Side-chain variants of a minibinder against a helix-turn-helix transcriptional regulator

The target, a helix-turn-helix transcriptional regulator: MYKLKIKKYRMRKKLTEKELAHRIGISQNYYSELENGKYDIKLSVLCKIAKELRVKPNVLFEYKNSS

The starting minibinder, 94 residues long: NPGESPEDKAERAILKRIVNRVTKSEAALHAAFEIFLKQKGVPDDPDEQAKALHDFMNALSLFWGDDEGEGDDNTPDAVAFKTALRAVAAMMAQ

Folding the sequences together gives this model.
Amino acid sequence: MYKLKIKKYRMRKKLTEKELAHRIGISQNYYSELENGKYDIKLSVLCKIAKELRVKPNVLFEYKNSS
Amino acid sequence: NPGESPEDKAERAILKRIVNRVTKSEAALHAAFEIFLKQKGVPDDPDEQAKALHDFMNALSLFWGDDEGEGDDNTPDAVAFKTALRAVAAMMAQ
Repeated sequence: MYKLKIKKYRMRKKLTEKELAHRIGISQNYYSELENGKYDIKLSVLCKIAKELRVKPNVLFEYKNSS
Repeated sequence: NPGESPEDKAERAILKRIVNRVTKSEAALHAAFEIFLKQKGVPDDPDEQAKALHDFMNALSLFWGDDEGEGDDNTPDAVAFKTALRAVAAMMAQ
């Protein structure tokens, strides 16, 4: 399965969840649920976050080996 | 990248432009991923498809942003991604 590493890179940029949600044009509540893995993230939203955080999309996405 | 030929540089610039356009559309991204899965022969299995999604995002990242990319864009994953990207770009032009 996969895991999102969005929180790590958001915190490196010293942005709150509210600030990042505002910048990408979604509600803070929806963003918080995405960041905590409640929903499968839309790939277009993941790419928008990567652009805002100025990182490549693959660093936000981690494949977890299921064993 | 000073060692990159002008032809390779031009191709990378084109692919980066297509990536920028495709990543704004969830439908286009899904179409690209489906073609990528077929190119790679990925089984209809959740674990295999999750691994393939990671490979897809790695390949996509080779053509990300305005900076000079690093990495091999001739690996099987990169070739499959470029094929998928061009196919979707062609569909979007119609």

The site spans a target helix carrying Leu43, Ser44 and Cys47, the stretch from Lys56 to Asn58, and strands bearing Met1, Tyr2, Phe61 and Tyr63. The binder's second helix meets target Leu43 and Ser44, its third runs from the strands to target Asn58, and its loop residue Trp64 lies against target Cys47 and Pro57. All structures and binding effects described here are computed, not measured. Residues belong to the binder unless marked as the target's.

The first mutant changes His30 to Asn and His54 to Gln. His30, in the second helix, has no stable contact; His54, in the third, lies against target Phe61, Glu62 and Tyr63. Predicted affinity rises, and this mutant becomes the baseline, the design on which further mutations are made. Gln54 keeps both aromatic neighbours and hydrogen-bonds to the backbone of target Tyr63, while Asn30 grazes target Leu43. The new bond plausibly contributes, although neither mutation is tested alone.

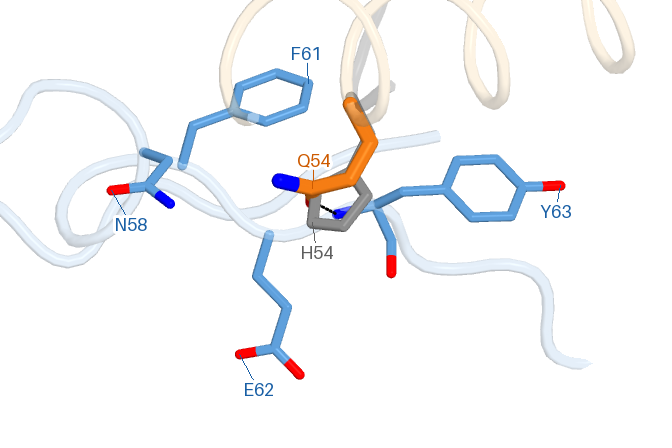
His54 to Gln, with the old side chain gray, the new one orange, and target residues including Phe61, Glu62 and Tyr63 blue. Each close-up shows one of several predicted models, with close polar atoms joined by dashes; the text follows the consensus of the predictions, so the two can differ.

Asp45 to Ser alters a loop residue with no steady partner, and Asp47 to Glu a third-helix residue that touches and hydrogen-bonds to target Tyr63. The mutant ranks lower. Glu47 only brushes target Met1, Tyr63 and Ser66, suggesting that the longer acid fits less well.

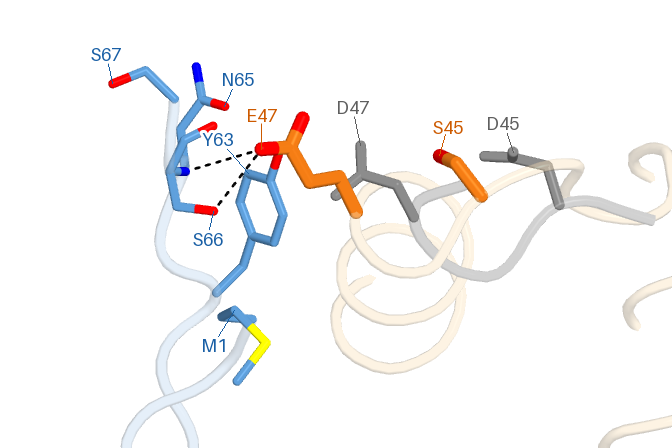
Asp47 to Glu and Asp45 to Ser, with target Met1, Tyr63 and Ser66.

In the third helix, Met57 rests on target Pro57 and Asn58, and binder Asn58 hydrogen-bonds to target Asn58. Changing Met57 to Gln and Asn58 to His is predicted to be severely damaging. No reliable bound arrangement emerges, so disruption of the paired amides is only a possible cause.

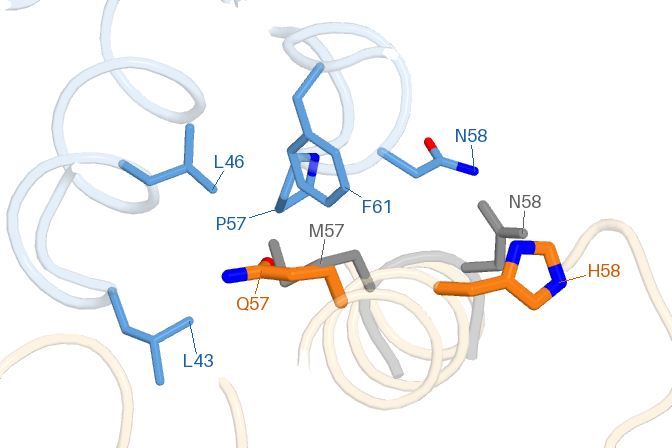
Met57 to Gln and Asn58 to His, with target Pro57, Asn58 and Phe61.

Leu53 to Tyr is combined with Gln54 to His. Leu53 sits on target Leu43 and Phe61, next to the bond from Gln54 to the target backbone. The modelled interaction gets much weaker. Tyr53 keeps only target Leu43, His54 lacks the backbone bond, and Asp47 and Ala50 lose target Tyr63. A bulky ring at position 53 may unseat this part of the helix.

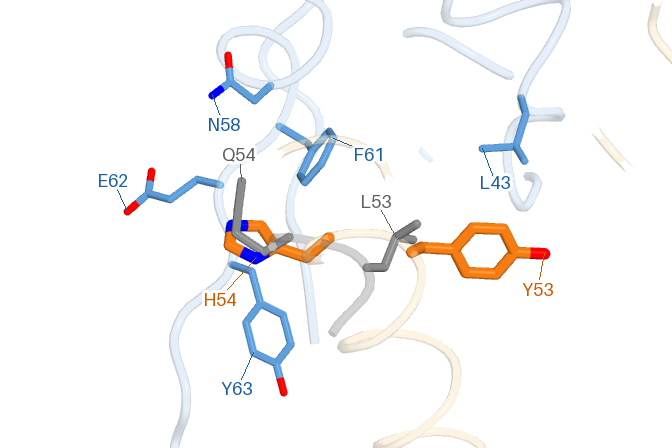
Leu53 to Tyr and Gln54 to His, with target Leu43, Phe61 and Tyr63.

Leu53 to Gln alters the same hydrophobic contact, while Ser61 to Asp replaces a third-helix residue that touches target Lys56 and hydrogen-bonds to the backbone and side chain of target Asn58. Predicted affinity falls steeply. The complex cannot be modelled with confidence, but both a polar amide against hydrophobic groups and a charge replacing the hydroxyl could be costly.

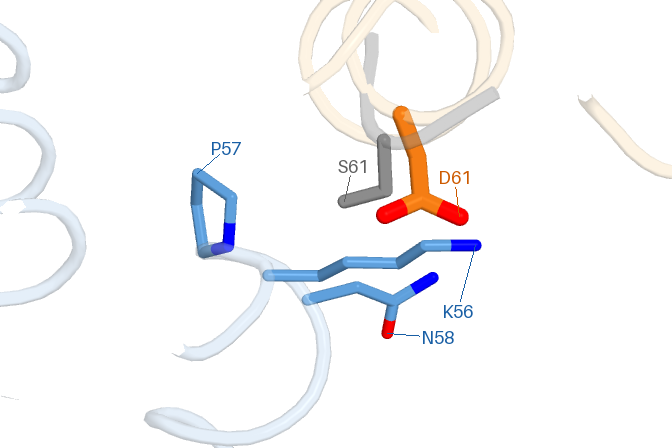
Ser61 to Asp, with target Lys56, Pro57 and Asn58.

Leu29, in the second helix, contacts target Leu43 and Ser44, sharing the former with Leu53. With Leu29 to Trp and Leu53 to Trp, the design ranks far lower. Its placement on the target is uncertain; two indole rings may simply be too large here.

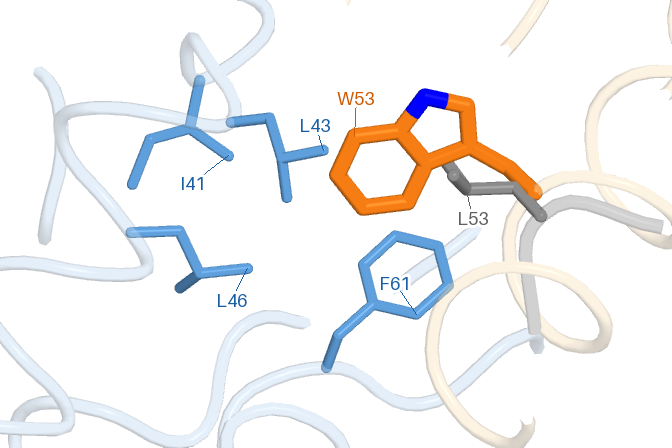
Leu53 to Trp, with target Leu43, Leu46 and Phe61.

Lys51 to Ile changes a third-helix neighbour of target Tyr63, and Glu70 to Asp shortens a loop residue that grazes target Lys56. The pair is expected to hurt. Both new residues keep those contacts, but Asp47 loses its hold on target Tyr63, so the cost may be indirect.

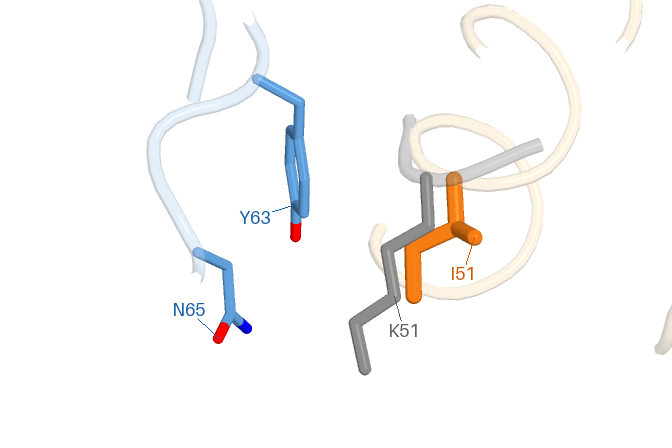
Lys51 to Ile, with target Tyr63 and Asn65.

Gln54 to Tyr and Met57 to Ser replace the amide bonded to target Tyr63 and the side chain covering target Pro57 and Asn58. The combination is predicted to be tolerated, and the baseline stays. Tyr54 lies against target Phe61 and Tyr63 without the backbone bond, and Ser57 meets target Phe61. Glu26 loses its bonds to the target backbone, but gains elsewhere, including a bond from Thr23 to target Lys51, may compensate.

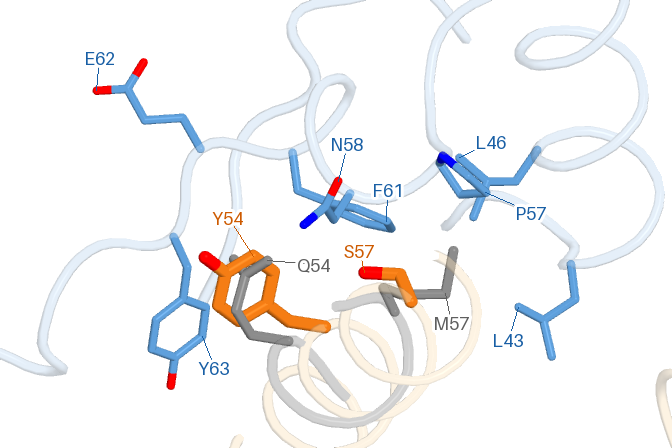
Gln54 to Tyr and Met57 to Ser, with target Pro57, Phe61 and Tyr63.

Asp47 to Tyr and Lys51 to Tyr put rings at two positions that touch target Tyr63. Predicted affinity falls sharply. Tyr51 keeps the contact, Tyr47 scarcely makes it, Gln54 loses its backbone bond, and Met57 leaves target Pro57 and Asn58. The added bulk probably disturbs the seating of the third helix.

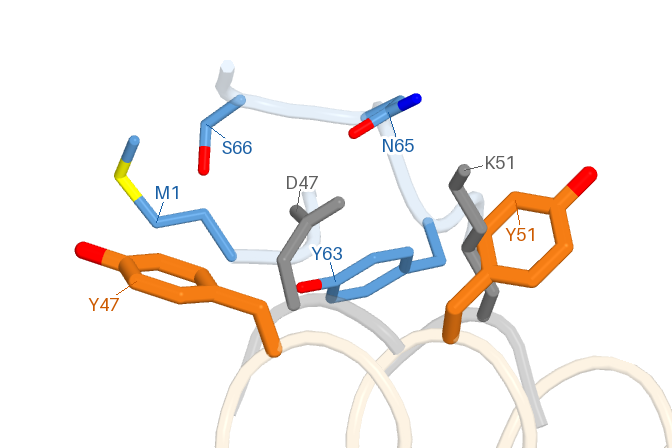
Asp47 to Tyr and Lys51 to Tyr, with target Met1, Tyr63 and Ser66.

Thr23, in the first helix, touches target Cys47, while Glu26, in the second, hydrogen-bonds to the backbone of target Leu43 and Ser44 and to that serine's hydroxyl. Changing Thr23 to Ile and Glu26 to Asp leaves the rank about level, and neither is kept. Ile23 additionally reaches target Lys51, and Asp26 preserves the hydrogen bonds, suggesting that either acid can serve.

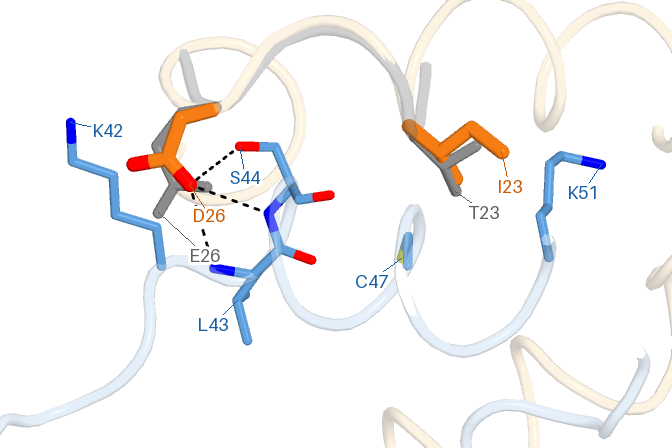
Thr23 to Ile and Glu26 to Asp, with target Leu43, Ser44, Cys47 and Lys51.

Thr23 to Phe enlarges the neighbour of target Cys47, and Gln54 to Val replaces the amide lying on target Phe61 and Tyr63. This mutant ranks lower. Phe23 spreads over target Cys47, Lys48 and Lys51, but Val54 keeps only target Tyr63, without a hydrogen bond. Short, branched valine may be poorly suited to this helical position.

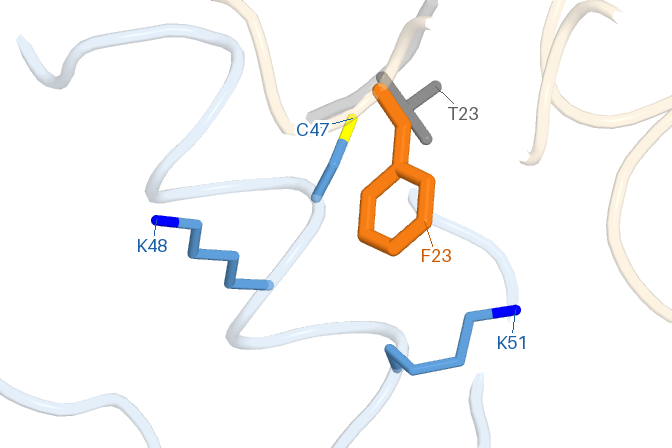
Thr23 to Phe, with target Cys47, Lys48 and Lys51.

Gln54 to Val is also paired with Ser61 to Glu, at the hydroxyl bonded to target Asn58. The modelled interaction becomes far weaker. Glu61 forms a salt bridge with target Lys56, yet positions 26, 54 and 61 all lose their hydrogen bonds to the target backbone. New charge pairing apparently cannot make up for them.

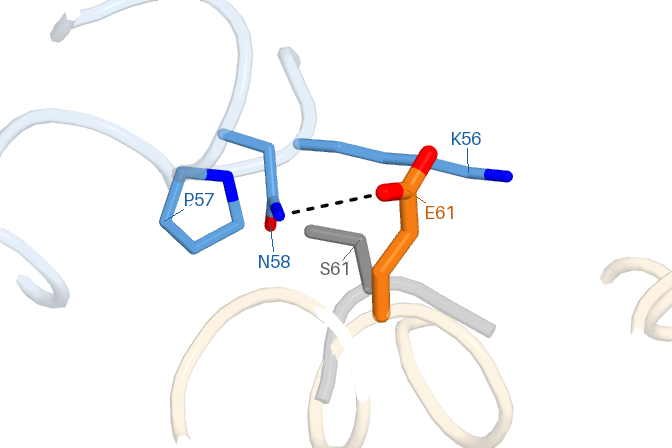
Ser61 to Glu, with target Lys56, Pro57 and Asn58.

Glu26 to Asp and Asp47 to Glu exchange the acids bonded to target Ser44 and Tyr63, respectively. Predicted affinity falls. Asp26 holds the target backbone but misses the serine hydroxyl, and Glu47 bonds to target Tyr63 and Ser66 without resting on the ring. Both mutants containing Glu47 rank lower, making it the likelier cause.

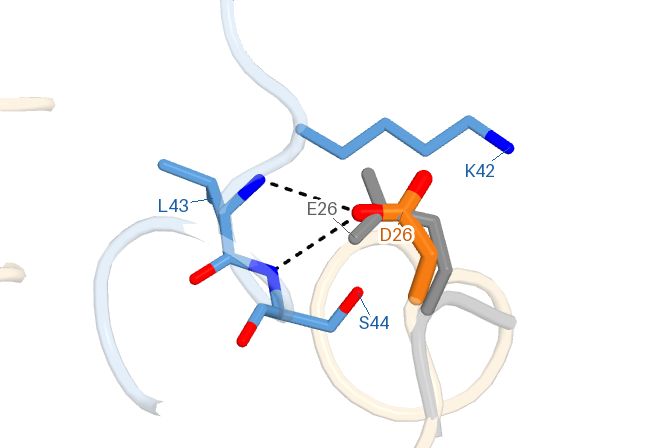
Glu26 to Asp, with target Lys42, Leu43 and Ser44.

Asn20 to Glu changes a first-helix residue hydrogen-bonded to target Lys51, and Leu53 to Phe changes the contact with target Leu43 and Phe61. Together they are predicted to be damaging. Glu20 finds no lasting partner, and although Phe53 keeps both neighbours, Asp47 parts from target Tyr63. Either the lost bond at position 20 or the ring's bulk could be responsible.

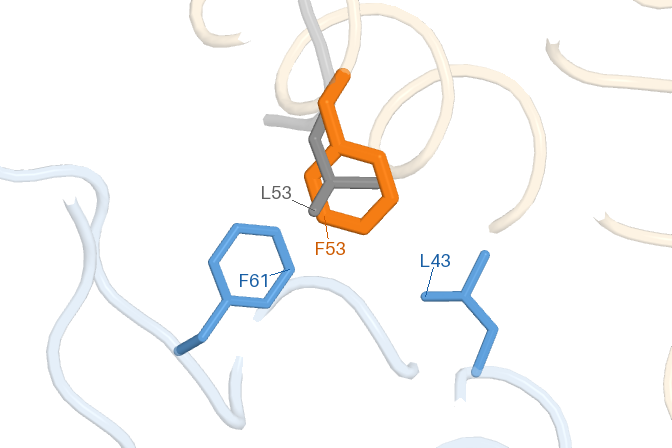
Leu53 to Phe, with target Leu43 and Phe61.

Trp64 to Phe comes with Glu70 to Asp. Trp64 covers target Cys47, Ala50, Lys51, Lys56 and Pro57 and bonds to the backbone of target Val55; Glu70 skims target Lys56. Predicted affinity is essentially unchanged, so the baseline stands. Phe64 covers the same residues, and its backbone bonds to target Lys56, which also gains a salt bridge from Asp67. Aromatic coverage may matter more than the indole's hydrogen bond.

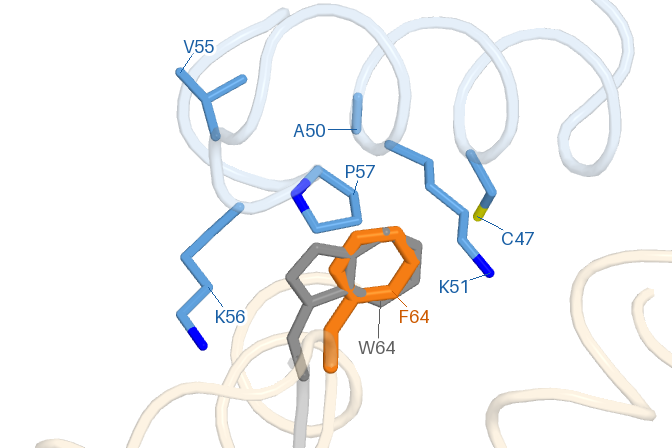
Trp64 to Phe, with target Cys47, Ala50, Lys56 and Pro57.

Pro6 to Ala alters a first-helix residue with no stable contact, and Ala50 to Leu a third-helix residue touching only target Tyr63. The modelled interaction gets stronger, and both mutations enter the baseline. Leu50 reaches target Met1, Tyr2, Phe61 and Tyr63, and Gln54 adds a bond to the backbone of target Phe61. Ala6 remains unengaged, so fuller hydrophobic packing is the likely explanation.

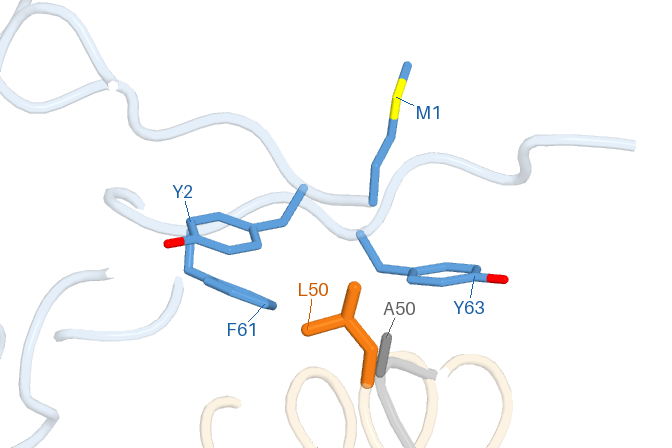
Ala50 to Leu, with target Met1, Tyr2, Phe61 and Tyr63.

On this baseline, Glu26 to Asp shortens the acid at target Leu43 and Ser44, and Leu50 to Ala trims the side chain on the target strands. The mutant ranks lower. Asp26 keeps the same contacts, whereas Ala50 reaches only target Tyr63. With Ala6 still present, this points to the leucine as the useful change.

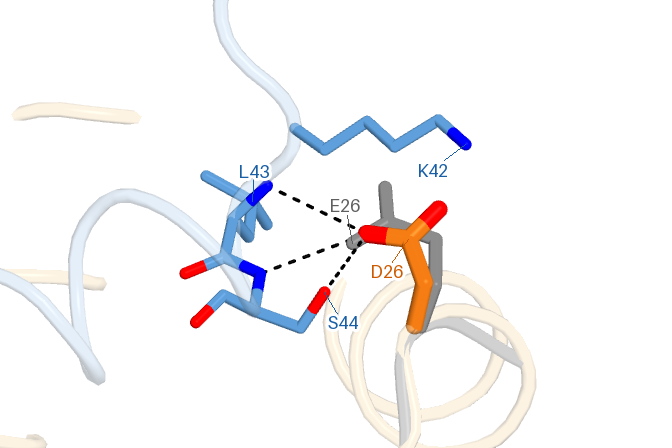
Glu26 to Asp, with target Lys42, Leu43 and Ser44.

Leu50 to Ala is also combined with Glu70 to Asp, whose original side chain forms a salt bridge with target Lys56 in this baseline. Predicted affinity falls. Ala50 again touches only target Tyr63, Asp70 loses the bridge, and Gln54 loses its bond to target Phe61. Reduced packing is the shared feature of both Ala50 reversions, though the bridge may count too.

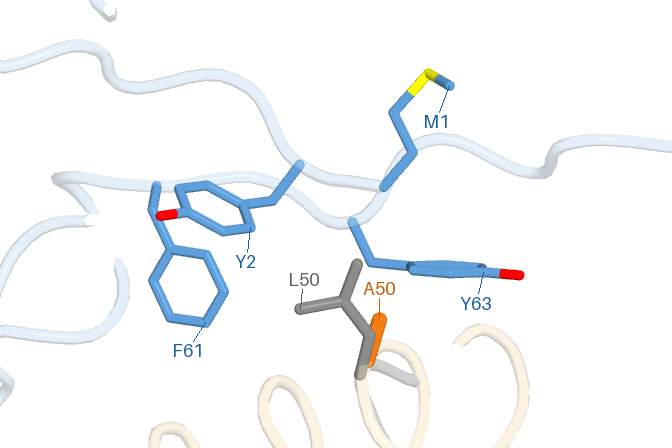
Leu50 to Ala, with target Met1, Tyr2, Phe61 and Tyr63.

The best design overall carries Pro6 to Ala, His30 to Asn, Ala50 to Leu and His54 to Gln. It ranks far higher than the start, with a confidently predicted interface.

Its sequence: NPGESAEDKAERAILKRIVNRVTKSEAALNAAFEIFLKQKGVPDDPDEQLKALQDFMNALSLFWGDDEGEGDDNTPDAVAFKTALRAVAAMMAQ

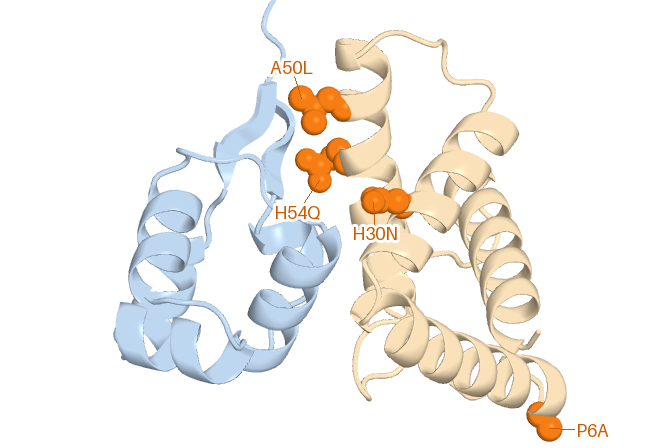
The final complex, with the target pale blue, the binder pale orange, and side chains that differ from the start as orange spheres.

Against this target, the predictions favor leucines at binder positions 50 and 53, covering the hydrophobic surface of target Met1, Tyr2, Leu43, Phe61 and Tyr63, and an aromatic ring at 64. Leu29 and Leu60 complete the packing. They also favor polar groups that reach the target backbone: an acid at 26, serine at 61 and glutamine at 54, although tyrosine there is tolerated alongside Ser57. Asp47 and Lys51 against target Tyr63, and the binder's Asn58 against its target namesake, appear worth keeping.

Because the mutations come in pairs, individual liabilities are inferred. The predictions disfavor aromatic or polar replacements at 53, acids at 61, valine at 54, larger residues at 47 and a return to alanine at 50. An added ring or salt bridge is not expected to help if it displaces the third helix from the target strands.